# Changing a minibinder against a clostridial YlxR domain-containing protein

The target, a YlxR domain-containing protein from Clostridia: MSQKKSSDNFKKPMRRCIGCMESKPKDELVRIAYYEGDLTVDASGRAKGRGVYLCRNAECMELAQKKNALQRNFKTNFDKETINRIFEELRHVE

The starting design, an 89-residue minibinder: SKEEEMRLLEEDLRELQGFLEMYQDAAEDNLYEVEELAEILQNDPNASEEDKKDFIMYRKEYFFALEQIKEIKKYIIETKEKMAAVAAQ

A model of the two together, with the target as the first chain:
Amino acid sequence: MSQKKSSDNFKKPMRRCIGCMESKPKDELVRIAYYEGDLTVDASGRAKGRGVYLCRNAECMELAQKKNALQRNFKTNFDKETINRIFEELRHVE
Amino acid sequence: SKEEEMRLLEEDLRELQGFLEMYQDAAEDNLYEVEELAEILQNDPNASEEDKKDFIMYRKEYFFALEQIKEIKKYIIETKEKMAAVAAQ
Repeated sequence: MSQKKSSDNFKKPMRRCIGCMESKPKDELVRIAYYEGDLTVDASGRAKGRGVYLCRNAECMELAQKKNALQRNFKTNFDKETINRIFEELRHVE
Repeated sequence: SKEEEMRLLEEDLRELQGFLEMYQDAAEDNLYEVEELAEILQNDPNASEEDKKDFIMYRKEYFFALEQIKEIKKYIIETKEKMAAVAAQ
């Protein structure tokens, strides 16, 4: 017997990629967390703090780095070494 | 069968509970952004038109997440009632 599940009425929450500014399902993006001065590439989804999201492709990573998306979204001037480390880590997330 | 019907309802309940958690998390994230941007827009002389647009967007998404939470909770209650009725057969 075919029954429609109540859960079929819902879709996954969307997040905006801080690179391309397009909305995507949360699980298609990489989370970057900020907590008490620390920036973390959050592969597990369990890092404490506020999160921003980024598509898993080089184009969005390059765009976000160029426009200082992390600094703008977290309202914090991170040093260049920290930003370079984070984007290097992002390019190796699979 | 009674067993198959219960299994389908249990799966549906698990999925609804997953969506609830996802939207509660989304609501918290959006509220944080709204609160940060409200502070900036009220107090920072360097606040921009982009900050205003982000504030409007995050506020809209916050209220959308609250609506989803409300609807999900309604379906969770209904699903649990269906499960109780099946168990009583």

The site has two main parts. Near the target's N-terminus, S6, S7 and N9 form a short helix that runs into a loop carrying F10, K11, K12 and P13. Binder L16, F19, Y23, Q68, E71, I72 and Y75 gather around this stretch, and D12 hydrogen-bonds to its serines. Further along, the target presents the basic residues R15, K26, R50, R72 and K75, which meet acidic side chains from the binder's two helices.

Each mutant is built on the best design so far, called the reference, and compared with it. All structures and effects here come from a prediction model, and real binding may differ.

## E33A

Changing binder E33 to alanine gives a predicted gain. The helix 1 glutamate forms a salt bridge with target R50, whereas alanine simply rests against that arginine. Nearby, binder D29 gains a salt bridge with target R31 and a hydrogen bond to the backbone of G51, and binder M22 reaches target K12. The shorter side chain may let the helix settle more favorably. E33A becomes the reference.

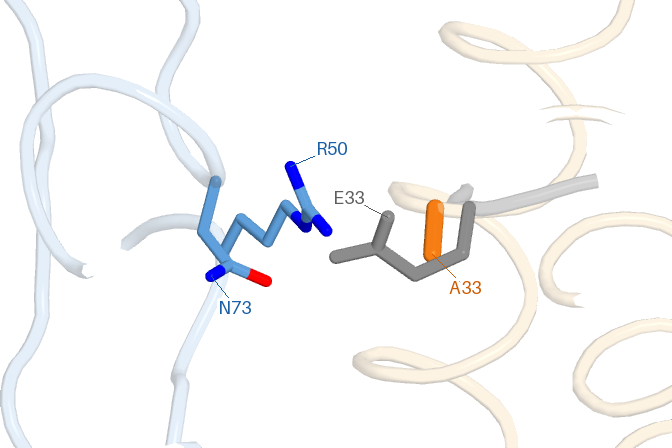
E33A beside target R50 and N73, with the old side chain in gray, the new one in orange and target residues in blue. Throughout, dashed lines are the polar contacts of just the one model drawn; only those that persist from model to model count as bonds in the text.

## E5L

With E5L, predicted binding is unchanged. The glutamate, early in helix 1, has no lasting contact with the target. Leucine reaches target Q3, while binder D29 loses its hydrogen bond to target G51. A contact at the rim probably buries too little surface to matter, and the reference keeps E5.

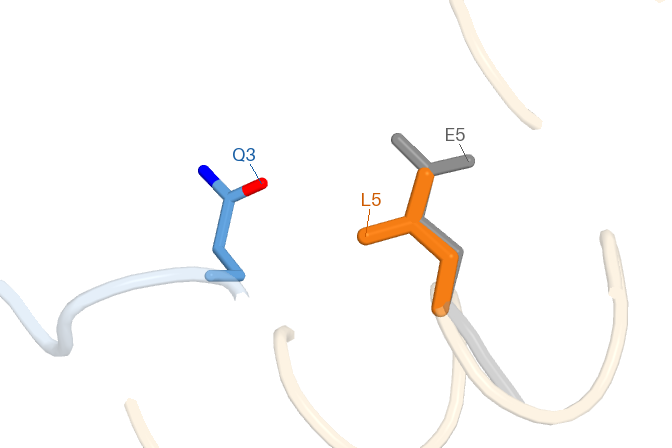
E5L near target Q3, with the old binder overlaid on the new pose.

## E21P

E21P is predicted to be harmless. Neither side chain engages the target from this position in helix 1. Binder D29 loses its bond to target G51, and binder D51 its salt bridge with target K75, without an evident cost. Proline usually destabilizes a helix, so this tolerance deserves caution. The change is not kept.

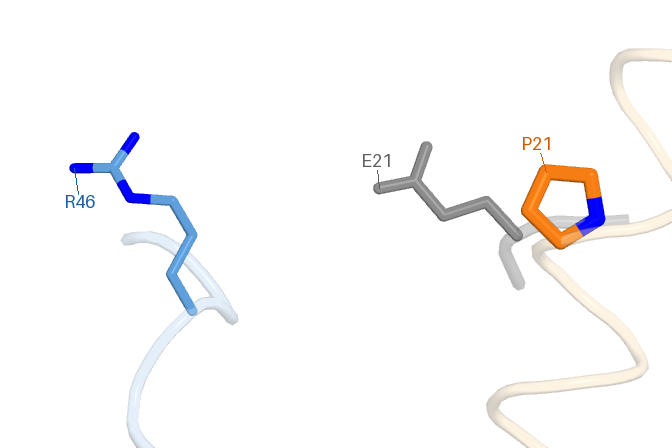
E21P shown with target R46.

## F19W

F19W brings a large predicted loss. Binder F19, in helix 1, lies against target S7, F10, K11 and K12. Tryptophan retains these partners and adds a hydrogen bond to the S7 backbone, so the contacts alone do not explain the result. The larger ring may fit poorly in a space that suits phenylalanine. F19 stays.

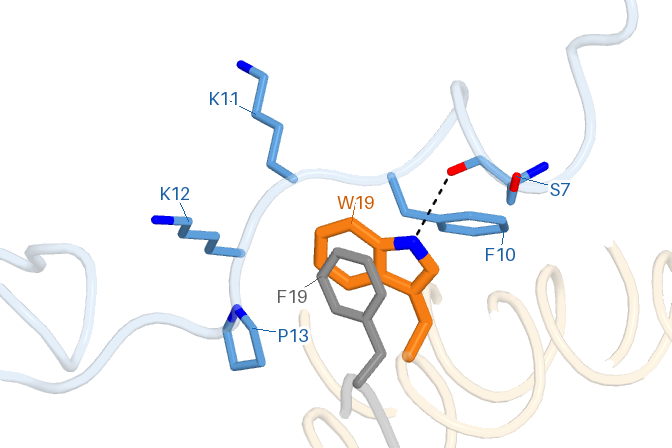
F19W among target S7, F10, K11, K12 and P13.

## I72F

The I72F mutant is predicted to bind much worse. Binder I72 presses on target F10 from helix 2, and with phenylalanine there the model finds no reliable placement for the binder. A plausible inference is that the rigid ring crowds the space needed by F10. The reference retains isoleucine.

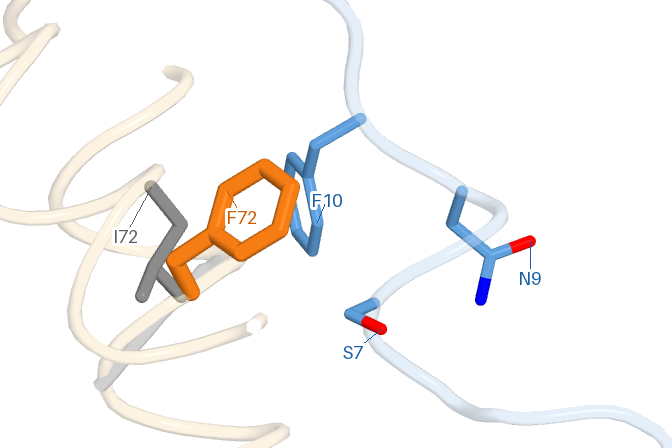
I72F with target S7, N9 and F10, with the mutant overlaid on the earlier design's pose.

## E5Q

E5Q leaves predicted affinity where it is. Like glutamate, glutamine makes no persistent contact with the target. Together with E5L, this suggests that the charge at binder position 5 matters little. The change is set aside.

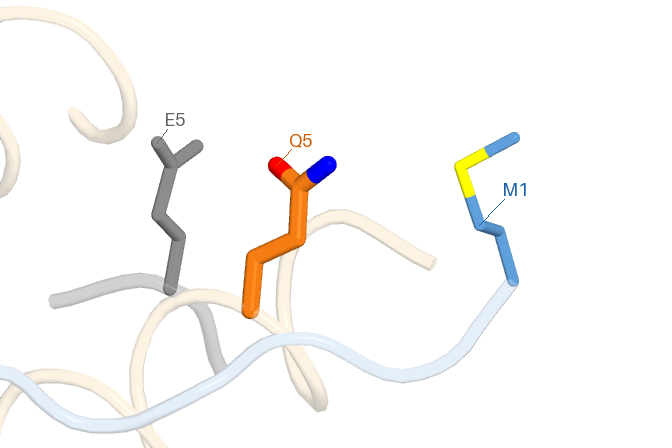
E5Q shown with target M1.

## L16Q, N30K, E36Q and M57A

Predicted affinity decreases sharply with L16Q, N30K, E36Q and M57A together. Binder L16 covers target S6, S7 and F10, but glutamine touches only S6. Close by, binder D12 loses its hydrogen bonds to target S7, and binder E15 its salt bridge with target K5.

Binder K30 bonds to the backbone of target M14, where asparagine only brushes R15. Binder Q36 trades a salt bridge with target R50 for contact with K75, and position 57 grazes target R16 either way. Loosened packing around target F10 is a likely cause, though no change is isolated. None is kept.

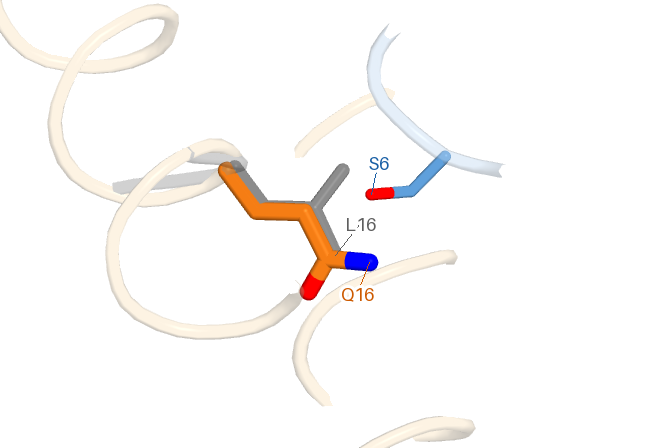
L16Q beside target S6, with the old binder overlaid on the new pose.

## E36H and E71A

Combining E36H and E71A gives a large predicted gain. In helix 1, binder E36 pairs with target R50. Histidine hydrogen-bonds to that arginine and lies against both R50 and F74, as suits a ring that is flat and polar. In helix 2, alanine preserves the contact with target F10 while removing a charge from beside its nonpolar ring.

Binder D25 also gains salt bridges with target R15 and K26, while D29 loses its bond to target G51. Either change could account for the gain, and both enter the reference.

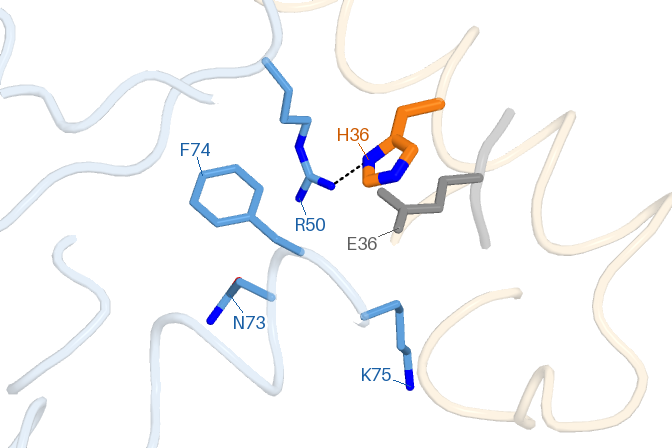
E36H with target R50, N73, F74 and K75.

## E5Y and D29G

Predicted binding is greatly reduced by E5Y with D29G. Binder D29, in helix 1, forms salt bridges with target R15 and R31 and a hydrogen bond with Y53. Glycine offers none of these and tends to weaken helices. Binder H36 also loses its hydrogen bond to target R50 and its contact with F74.

At the rim, binder Y5 meets target Q3 and binder L8 meets target K5. Since other changes at position 5 are neutral, D29G is the likelier cause. Both are discarded.

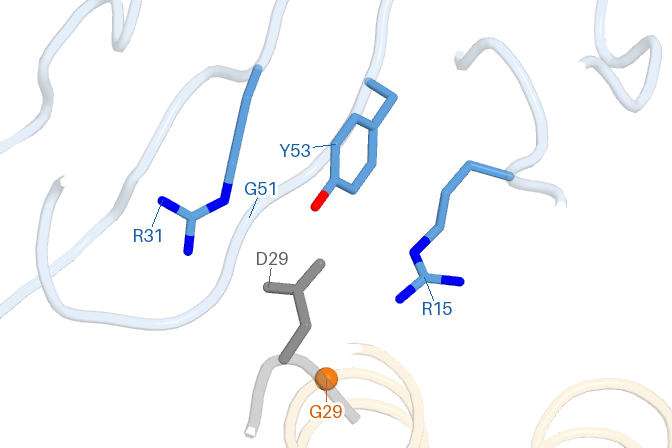
D29G with target R15, R31, G51 and Y53.

## M22Q, L37D, I40F and Y75F

Predicted binding is improved by M22Q, L37D, I40F and Y75F. Binder L37 hardly reaches target R50, whereas aspartate supplies a complementary charge and forms a salt bridge. Binder F40 lies against target K75, as isoleucine does. Binder Q22 keeps methionine's contact with target P13 but not with K12. In helix 2, F75 still meets target S6 and F10, and packs against N9 in place of tyrosine's hydrogen bond.

Binder H36 gives up its hydrogen bond to target R50 for one to the F74 backbone and gains contact with K75, while binder D51 pairs with target R72. The gain belongs to the set, and all four changes are carried forward.

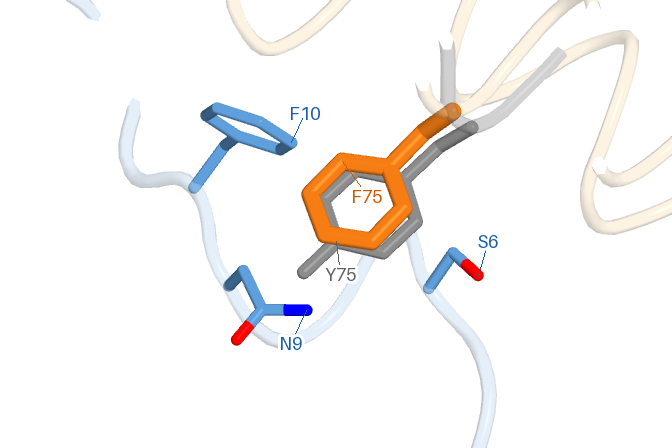
Y75F against target S6, N9 and F10.

## Y32S and Y58H

Y32S with Y58H has no clear effect on predicted binding. Binder Y32 rests on target G49 and binder Y58 on target R50, and the smaller replacements only skim this region. Binder D37 gains a salt bridge with target K75, and H36 shifts from target K75 to Y34. The tyrosines may be dispensable, or the new contacts may compensate. The reference stands.

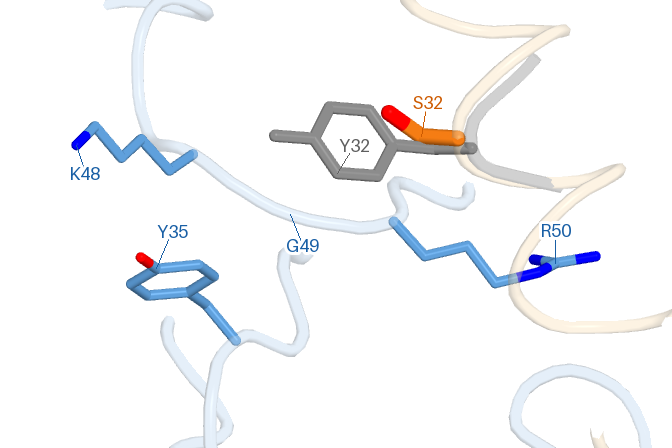
Y32S near target Y35, K48, G49 and R50.

## L16W, Q22I, D54W and Y58Q

A large predicted loss follows L16W, Q22I, D54W and Y58Q. In the reference, binder L16 fits against target S6, S7 and F10, and binder D54 pairs with target R16 and R72. Binder Q22 and Y58 touch target P13 and R50, respectively. The mutant has no dependable bound structure, so its contacts cannot be read. Tryptophan could crowd position 16 and cannot supply the charge at 54, but the cause is unresolved. All four are dropped.

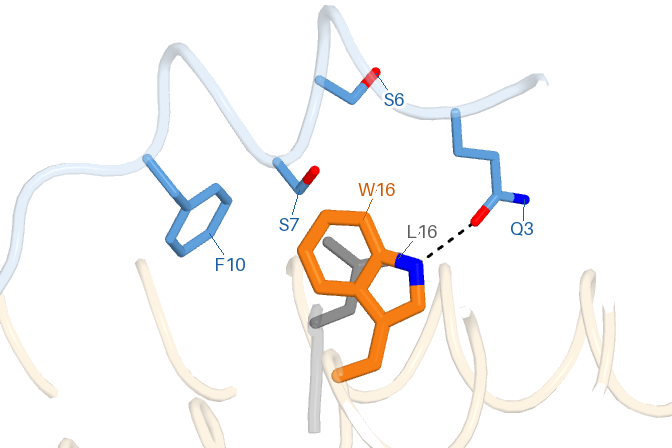
L16W with target Q3, S6, S7 and F10.

## E50Y

E50Y is predicted to be harmless. Binder E50, in helix 2, forms a salt bridge with target R72, while tyrosine finds no stable partner. Binder D51 and D54 lose their bridges to R72 as well, and H36 moves from target K75 to Y34. These charge pairs may be exposed enough that water largely replaces them. With no gain, E50 stays.

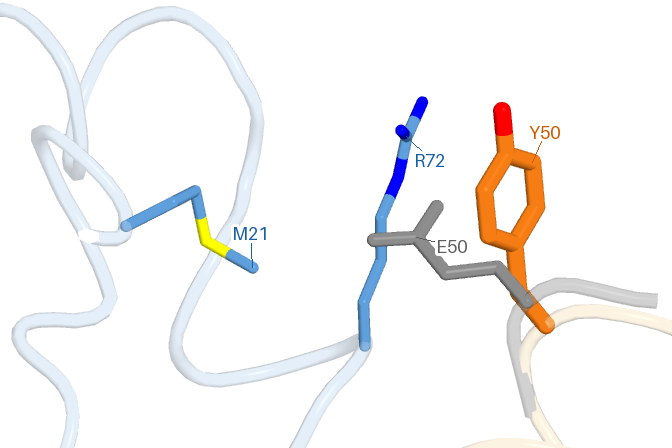
E50Y near target M21 and R72.

## F19D and Y23Q

Together, F19D and Y23Q are predicted to be very harmful. Binder F19 covers target S7 and the F10 to K12 loop, while binder Y23 bonds to the K11 backbone and lies on P13. Without these rings, the model cannot place the binder with confidence. Smaller polar side chains probably cannot replace their packing, even with target lysines nearby. Neither change is kept.

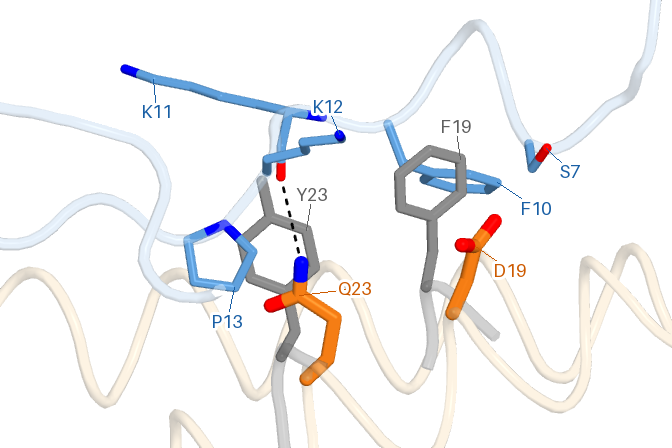
F19D and Y23Q with target S7, F10, K11, K12 and P13.

## E21Q and A71L

Predicted affinity decreases with E21Q and A71L. Binder position 21 remains out of contact, and leucine at 71 touches target F10 just as alanine does. Binder Y32 gains contact with target R50, but binder D25 loses its bridge to target R15, and binder M57 leaves target R16. Since position 21 tolerates even proline, extra bulk beside F10 is the more plausible cause. The reference keeps E21 and A71.

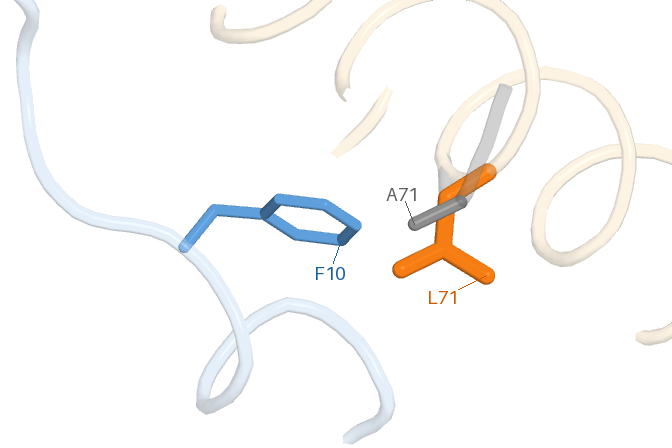
A71L beside target F10.

## A33D, H36F, I56A and K82E

The mutant carrying A33D, H36F, I56A and K82E is predicted to bind far worse. Binder D33 forms salt bridges with target R15 and R50, where alanine only touches R50. Binder F36 keeps histidine's packing on target R50, F74 and K75 but cannot hydrogen-bond to the F74 backbone. Binder A56 and E82 stay clear of the target, which I56 also misses and K82 only grazes at Q3.

Binder N30 gains a hydrogen bond to target R15 as D25 loses its bridge there, and Y32 replaces Y58 against target R50. An unwelcome acid at 33 would agree with E33A, but the lost histidine bond or weaker helix packing could also contribute. None is retained.

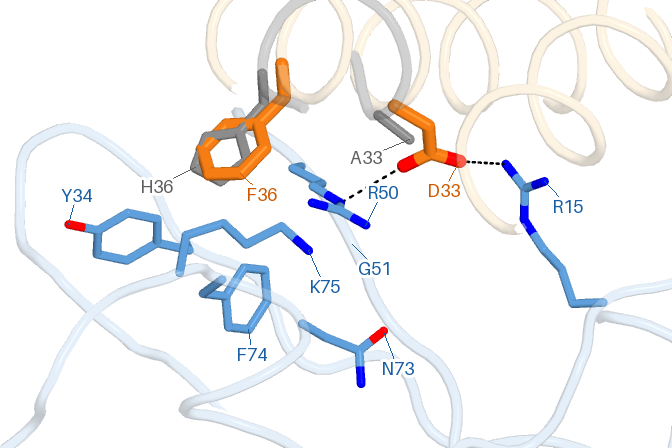
H36F and A33D with target R15, Y34, R50, G51, N73, F74 and K75.

## E15N and Y32K

With E15N and Y32K, predicted binding is essentially unchanged. Binder E15 pairs with target K5 and hydrogen-bonds to S7, both of which asparagine scarcely reaches. Binder K32 gives up tyrosine's contact with target G49 and sits near the like-charged R31. Binder A33 and Y58 also leave target R50. The contacts do not explain why this costs so little. The reference is kept.

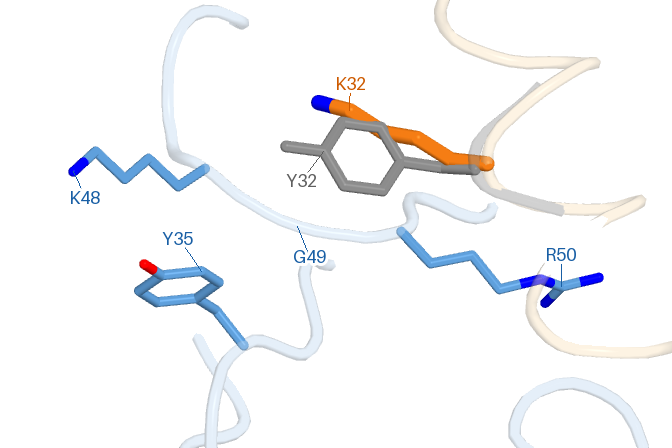
Y32K near target Y35, K48, G49 and R50.

## The final design

The best design carries M22Q, E33A, E36H, L37D, I40F, E71A and Y75F. Its interface is modelled with confidence, and it is predicted to bind much better than the starting design.

Its sequence: SKEEEMRLLEEDLRELQGFLEQYQDAAEDNLYAVEHDAEFLQNDPNASEEDKKDFIMYRKEYFFALEQIKAIKKFIIETKEKMAAVAAQ

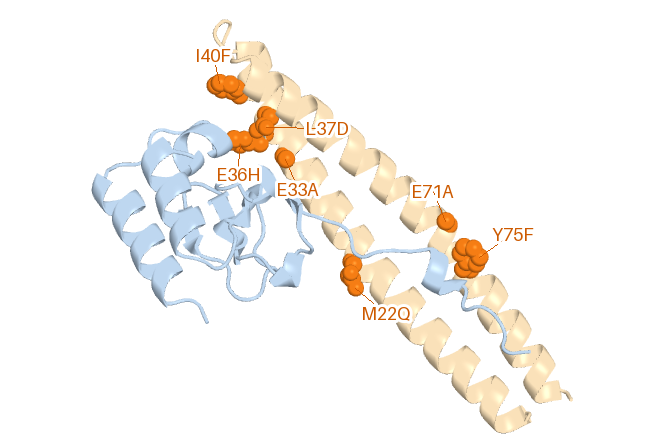
The final complex, with the target in pale blue, the binder in pale orange and side chains that differ from the start as orange spheres.

## What this target wants

The predictions favor a close, mostly nonpolar fit around target F10 and its loop. Binder L16, F19, Y23, A71, I72 and F75 provide it, while D12 hydrogen-bonds to the neighboring target serines. Larger rings at 19 or 72 are each strongly disfavored. Mutants with polar replacements at 16, or at 19 and 23, or with more bulk at 16 or 71, also fare worse, though these changes come in combinations.

On the basic surface, the predictions favor well-placed acids: binder D29 against target R15 and R31, with D25, D37 and D54 also forming salt bridges in the best design. They prefer small, neutral alanine at binder position 33, and histidine at 36, which both packs and hydrogen-bonds, belongs to the largest predicted gain. Binder positions 5, 15, 21, 32 and 50 appear more forgiving. In these models, the things to avoid are crowding or stripping the surface around target F10, removing binder D29, and assuming that every added salt bridge helps.